# Nanobody swaps at the surface of UspA

The target is the universal stress protein UspA from Pelomonas sp. Root1217, possibly a single domain of it.

Target sequence: MYQRILVPTDGSTTSEKGLTEAIAIAKLSGGRIRLVHVLDALSVAIGGDGFGSYSTEFLPSLRDAGQEILTKARQRVEATGVEVDDALREMLSGRVSDQVLQEAAAWEAELIVIGTHGRRGVRRMLLGSDAEQVLRQASVPILLVRGE

Starting nanobody: QVQLVESGGGLVQAGGSLRLSCAVSGRTFDIYSAGWFRQAPGKEREFVATIIYIYKQPLYADSVKGRFTISRDTAKNMVFLQMNSLKIEDTALYYCAVALGRPPIGVFSEKSYDYWGQGTQVTVSS

Backbone model:
Amino acid sequence: MYQRILVPTDGSTTSEKGLTEAIAIAKLSGGRIRLVHVLDALSVAIGGDGFGSYSTEFLPSLRDAGQEILTKARQRVEATGVEVDDALREMLSGRVSDQVLQEAAAWEAELIVIGTHGRRGVRRMLLGSDAEQVLRQASVPILLVRGE
Amino acid sequence: QVQLVESGGGLVQAGGSLRLSCAVSGRTFDIYSAGWFRQAPGKEREFVATIIYIYKQPLYADSVKGRFTISRDTAKNMVFLQMNSLKIEDTALYYCAVALGRPPIGVFSEKSYDYWGQGTQVTVSS
């Protein structure tokens, strides 16, 4: 149970807190982690010059930056002895949540671990729209990890 | 919740250089991108440059590529715009702006930016 744990990773302290908890679960289950980062090429493509021009020009740089995020997170997991690999997915249309769910299905994830924002003095979690969509549409258990 | 204060504007001769600074305070850990827009008299406000924080990726308008450099100092919560080889058409009121969270319409539209400074005047003379 929980042998294949998917962790969406964006380099933020929030995602790092999710990863910390995923590592603890993997050690208990004897499982492994897949890190996934979704490149949002659409964010840089929509501009005054037209859609495709910007995504073509900057896409190699975004790939390198996304891979760097994954490499740093992978090295952190490797240091703990937990088995890990990663996937870089490029979003040219649709939603980040769709890419996360597609990776979960393709890799046969048994758990998705997502970090969330916490607010000091407030009892509510702050879910981003991507995390909320994953929560609504996932067919596997989701662990929400509350940050500070 | 986020406050922005620009500085560094002024009068400069064509071919000269200026460095604009933007001090960012408040809730800074949620910033997706921070950038610069400018508005010349009688014109619409236009995109100049932005930097996407998680990718450390600068993006520039075609009119300023190769002449302007955006950068940030994360320790001091500062965003800078180094403007070199200034031209008369660079004369404008320059605004610092930040986007919280990933904007669905991209980072080039002023509508993606949630907080704005008051602007700093840059005047380029012949």

Residues are numbered sequentially along each chain, without an antibody numbering scheme. The site on UspA includes a helical face carrying E57, F58, S61, L62, A65, G66 and I69, and a strand from H37 to D40 that leads into helical S43 and V44. Helix residues V96 and D130 and loop residues D10, H117 and R119 also contribute.

Every structure and outcome here is computed: changes in binding are judged by how a structure prediction model scores the interface, with no laboratory measurement. Each trial makes one or more swaps in the nanobody, starting from the best design so far, called the reference.

## CDR2 on the helical face, and neighbouring loops

Trial 1 is Q57->L in CDR2, where the glutamine only grazes target F58, S61 and L62. The variant is far superior by the score and becomes the reference. L57 settles against target S61 and L62, and the pose shifts: binder Y55 reaches target G66, while binder F108 gains target F58 and leaves G47. A nonpolar side chain probably suits the surface around target L62 better than an amide, which is costly to bury without a hydrogen-bond partner.

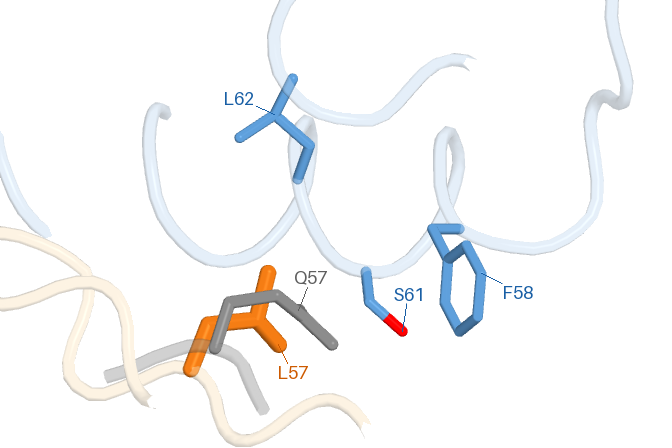
Q57->L beside target F58, S61 and L62, with the old side chain in gray, the new one in orange and target residues in blue. The close-ups each come from a single predicted structure, whose polar contacts are dashed; the text counts only contacts that most of the models share.

Trial 2 makes S33->A in CDR1, removing the hydroxyl from a serine with no steady target contact. The swap is predicted to destabilize the complex and is dropped. Alanine makes no steady contact either, although the pose moves. The contacts do not explain the loss.

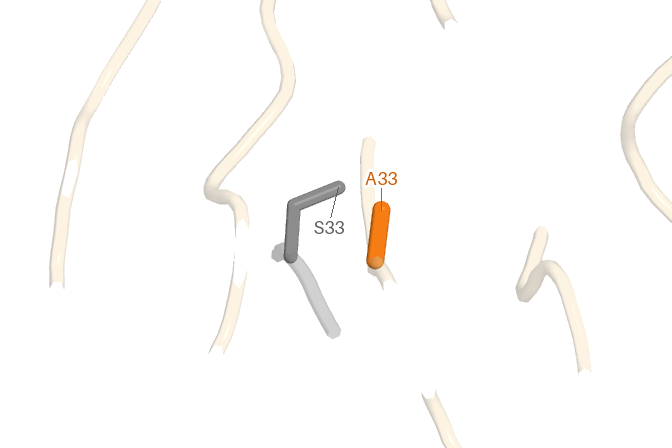
S33->A, with no target residue near enough to be drawn.

Trial 3 tests L59->I in CDR2, where the leucine rests on target F58. The score is essentially unchanged, so the reference keeps L59. Isoleucine lies against the same ring, suggesting that this hydrophobic contact tolerates either branching pattern.

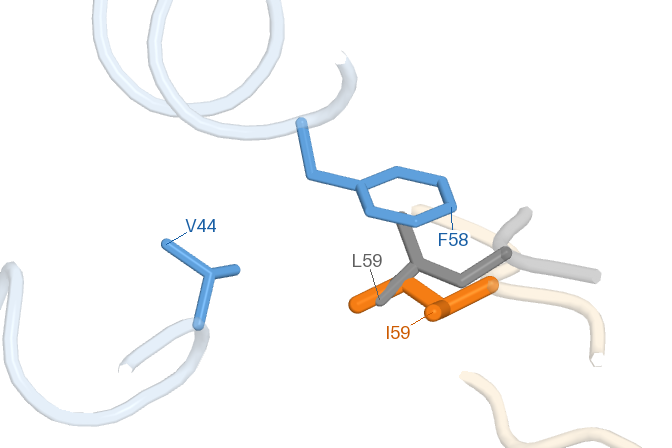
L59->I with target V44 and F58.

Trial 4 combines L57->T/L59->Y/V107->E. In the reference, L57 sits against target S61 and L62, L59 touches target F58, and V107 in CDR3 forms a backbone-to-backbone hydrogen bond with target S43. By the score the combination is far inferior, and it is discarded. The model cannot place this nanobody reliably, so there are no new contacts to read. Making three aliphatic positions more polar may undermine hydrophobic packing, but no single swap can be blamed.

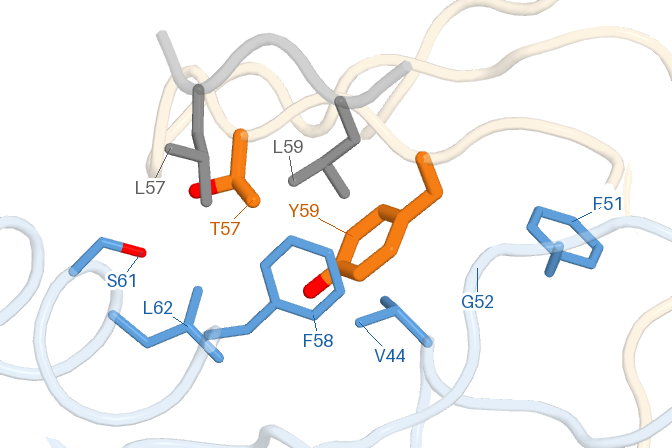
L57->T and L59->Y with target V44, F51, G52, F58, S61 and L62.

## The aromatic residues of CDR1

Trial 5 is Y32->F, at a tyrosine that both leans on target S43 and hydrogen-bonds to it. The result is inferior by the score, and Y32 stays. Phenylalanine holds no steady target contact, and in the shifted pose binder F108 picks up target G47. Since only the hydroxyl is removed, its hydrogen bond is probably what holds the ring against the target.

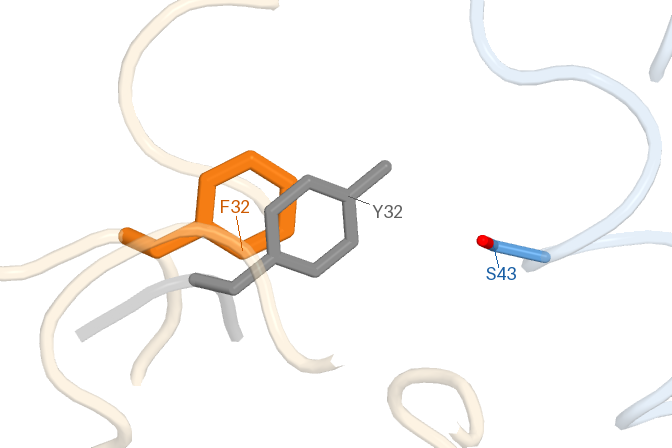
Y32->F next to target S43.

Trial 6, F29->G, removes a ring that lies against target H117. The prediction is a destabilized complex, so the reference keeps F29. Glycine makes only a faint contact with target T13. The cost may come from the lost ring packing, from the extra flexibility that glycine gives the loop, or from both.

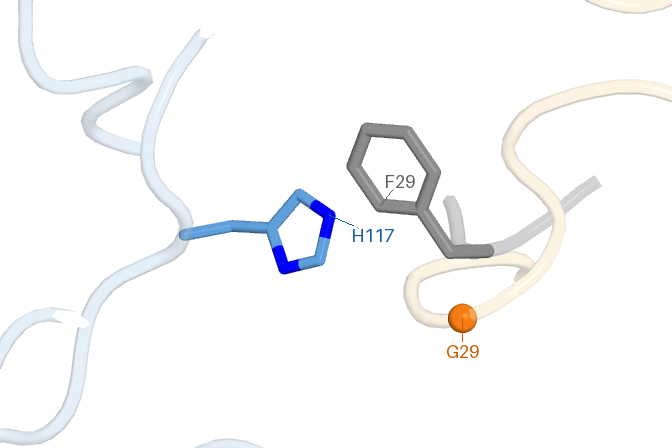
F29->G next to target H117.

## Around target D10, S43 and V44

Trial 7 makes I54->F in CDR2, where isoleucine just brushes target D10 and I69. This swap is predicted to destabilize the complex severely and is not kept. No dependable pose emerges. A rigid aromatic ring may be too bulky for the space, though there are no reliable contacts to confirm a clash.

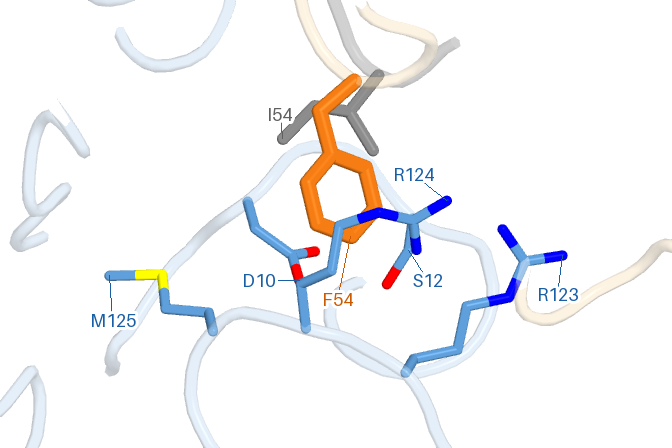
I54->F with target D10, S12, R123, R124 and M125.

Trial 8 tests R27->W/I54->L/V107->Y. Beforehand, binder R27 sits near the like charge of target R119, I54 lightly touches target D10 and I69, and the V107 backbone bonds to target S43. The variant proves far inferior by the score, leaving the reference as it is.

W27 skims target R120, L54 presses on target D10 and I69, and Y107 lies against target S43 and V44. The pose shifts and binder F108 gains target G47, but binder F29 leaves target H117 and binder Y32 loses both its bond and its packing with target S43. The new packing may come at the expense of these CDR1 contacts, although the effects of the individual swaps cannot be separated.

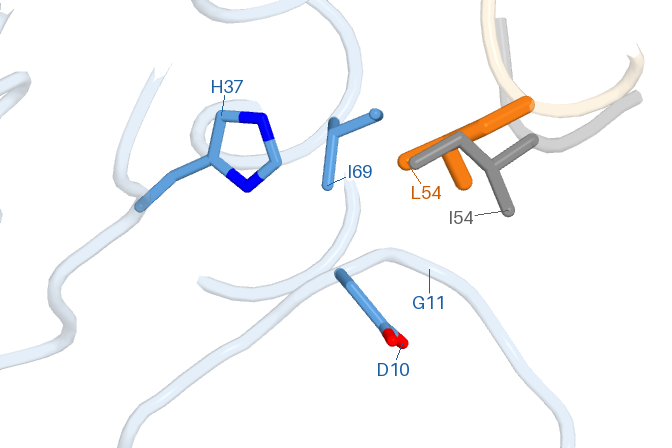
I54->L with target D10, G11, H37 and I69.

Trial 9 is F108->V in CDR3, where the ring spreads across target V44, A45, I46 and F58. The score rates valine as inferior, and F108 is retained. V108 only just reaches target I46 and G47. As the nanobody repositions, its R27 meets target R119, and its Y60 and P103 form backbone hydrogen bonds with target Y54 and S43, respectively. Meanwhile binder Y32 lets go of target S43, and binder Y55 leaves target G66. Valine appears too small to cover this hydrophobic patch, and the contacts gained elsewhere do not seem to compensate.

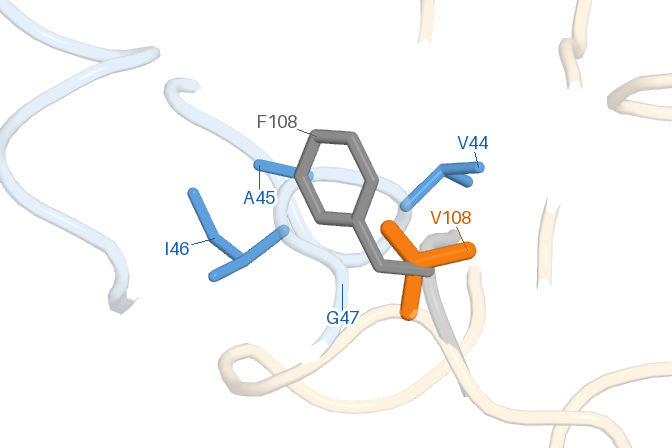
F108->V with target V44, A45, I46 and G47, the old binder laid onto the new pose.

## Between strand and helix, and beside target H117

Trial 10 combines Y55->Q/L57->H/V107->Y. Binder Y55 hydrogen-bonds to target H37 and nestles among target H37, L39, L62, A65, G66 and I69. L57 covers target S61 and L62, while V107 pairs its backbone with that of target S43. Together the swaps are predicted to destabilize the complex greatly, and none is carried forward. The model finds no trustworthy placement. Losing a ring that bridges strand and helix is a plausible cause, but the other two swaps could also be responsible.

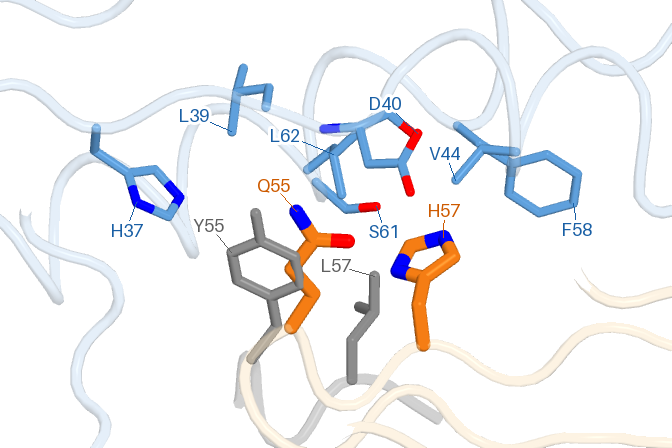
Y55->Q and L57->H with target H37, L39, D40, V44, F58, S61 and L62.

Trial 11 makes D30->A in CDR1, at an aspartate with no persistent target contact in the reference. The two designs come out about level by the score, and D30 remains. Alanine does not engage the target either, so the acidic side chain seems to contribute little in this background.

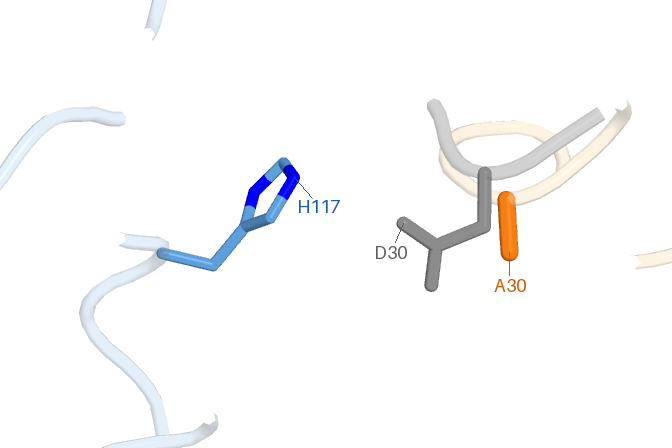
D30->A near target H117.

Trial 12 tests F29->D/L100->V/K111->E. F29 rests on target H117, whereas the CDR3 residues L100 and K111 have no lasting contact with UspA. This set is inferior by the score and is dropped. None of the new residues holds a target contact. The pose moves, bringing binder L59 onto target V44, while binder Y32 and Y55 lose their packing against target S43 and G66, respectively. The result agrees with trial 6 in suggesting a role for the F29 ring, though the CDR3 swaps and the more negative overall charge may also matter.

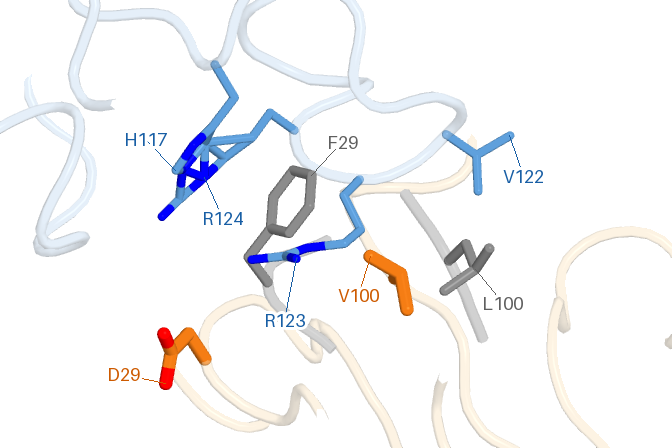
F29->D and L100->V with target H117, V122, R123 and R124.

## The flanks of CDR2, at target D10 and F58

Trial 13 combines R27->G/I54->M/L59->I. In the reference, R27 lies close to positively charged target R119, I54 grazes target D10 and I69, and L59 contacts target F58. The combination is predicted to stabilize the complex, and all three swaps join L57 in the new reference.

G27 has no steady target contact, M54 fits against target D10, and I59 keeps the contact with target F58. Binder F29 no longer lies on target H117, so that particular contact is dispensable here. Relief of charge repulsion and a better fit by flexible methionine are both plausible contributions. L59->I made little difference alone in trial 3, but this trial cannot divide the credit.

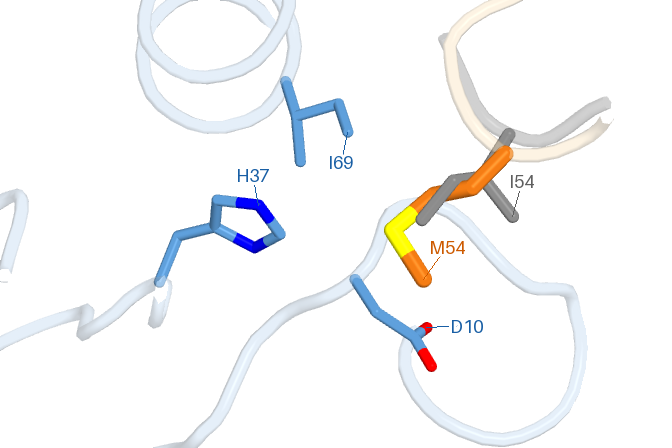
I54->M with target D10, H37 and I69.

Trial 14 is M54->I, which restores the starting residue in place of the methionine lying against target D10. The reversion is far inferior by the score, so M54 stays. Isoleucine now packs against both target D10 and I69, so a simple loss of contact does not explain the drop. This single swap does show that methionine matters alongside G27 and I59. Its unbranched chain may adapt to a space that suits branched or aromatic residues less well, which would also fit trials 7 and 8.

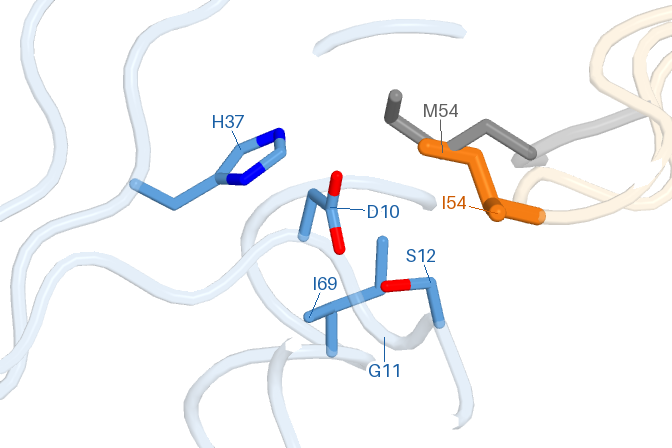
M54->I with target D10, G11, S12, H37 and I69.

Trial 15 makes S33->A/I59->L/P104->T. I59 sits on target F58, while neither S33 nor the CDR3 residue P104 touches the target steadily. The swaps are predicted to destabilize the complex strongly, and the reference stands.

L59 still meets target F58, and A33 and T104 make no steady contact. Elsewhere, binder Y32 loses its hydrogen bond to target S43, and binder L57 comes off target S61. Binder K56 approaches the like charge of target K72, although a similar pairing of binder D62 with target E57 disappears. S33->A was unfavorable alone, and replacing a proline may loosen CDR3, so altered loop shape is a reasonable but unproven explanation.

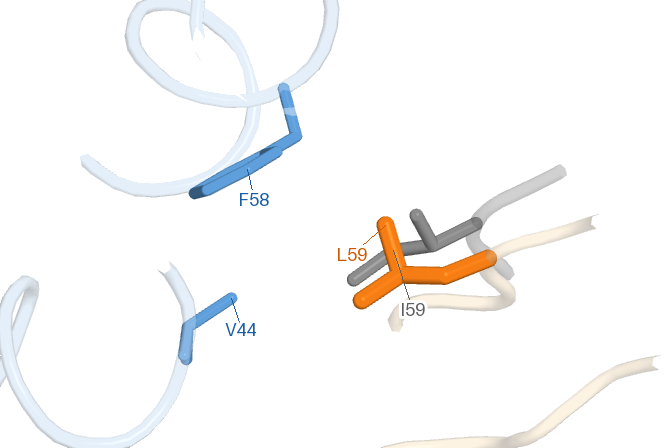
I59->L with target V44 and F58.

## The whole interface

The best design comes from trial 13 and carries R27->G/I54->M/Q57->L/L59->I. It is far superior to the starting nanobody by the score, and its interface is predicted with moderate confidence.

Final nanobody: QVQLVESGGGLVQAGGSLRLSCAVSGGTFDIYSAGWFRQAPGKEREFVATIIYMYKLPIYADSVKGRFTISRDTAKNMVFLQMNSLKIEDTALYYCAVALGRPPIGVFSEKSYDYWGQGTQVTVSS

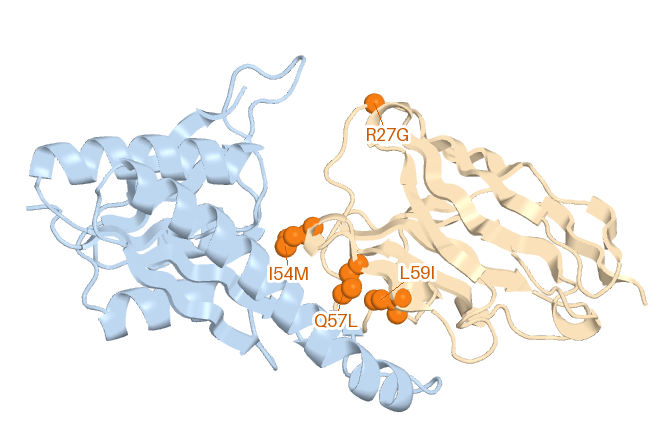
The final complex, with the target in pale blue, the binder in pale orange and side chains that differ from the start as orange spheres.

The predictions favor a largely hydrophobic CDR2 surface against UspA. The clearest evidence supports leucine at binder position 57, against target S61 and L62, and methionine at 54, against target D10. Position 59 accepts leucine or isoleucine on target F58. Binder Y55 bridges strand and helix and bonds to target H37, although it was never swapped alone.

Outside CDR2, the predictions favor tyrosine at binder position 32 for its hydrogen bond to target S43, and a large hydrophobic ring at 108 over target V44. They also favor keeping binder F29 and S33, perhaps for loop shape. The final model includes salt bridges from binder R102 to target D130 and binder K65 to target E57, plus the backbone bond from binder V107 to target S43, none tested in isolation. Binder D30 bonds to target H117 in this model, though alanine was tolerated there earlier.

The predictions argue against phenylalanine or a return to isoleucine at binder position 54, polar residues at 57, and small side chains at 29 or 108. More tentatively, because the evidence comes from combined swaps, they favor leaving binder P104 and V107 alone and keeping positive charge away from target R119.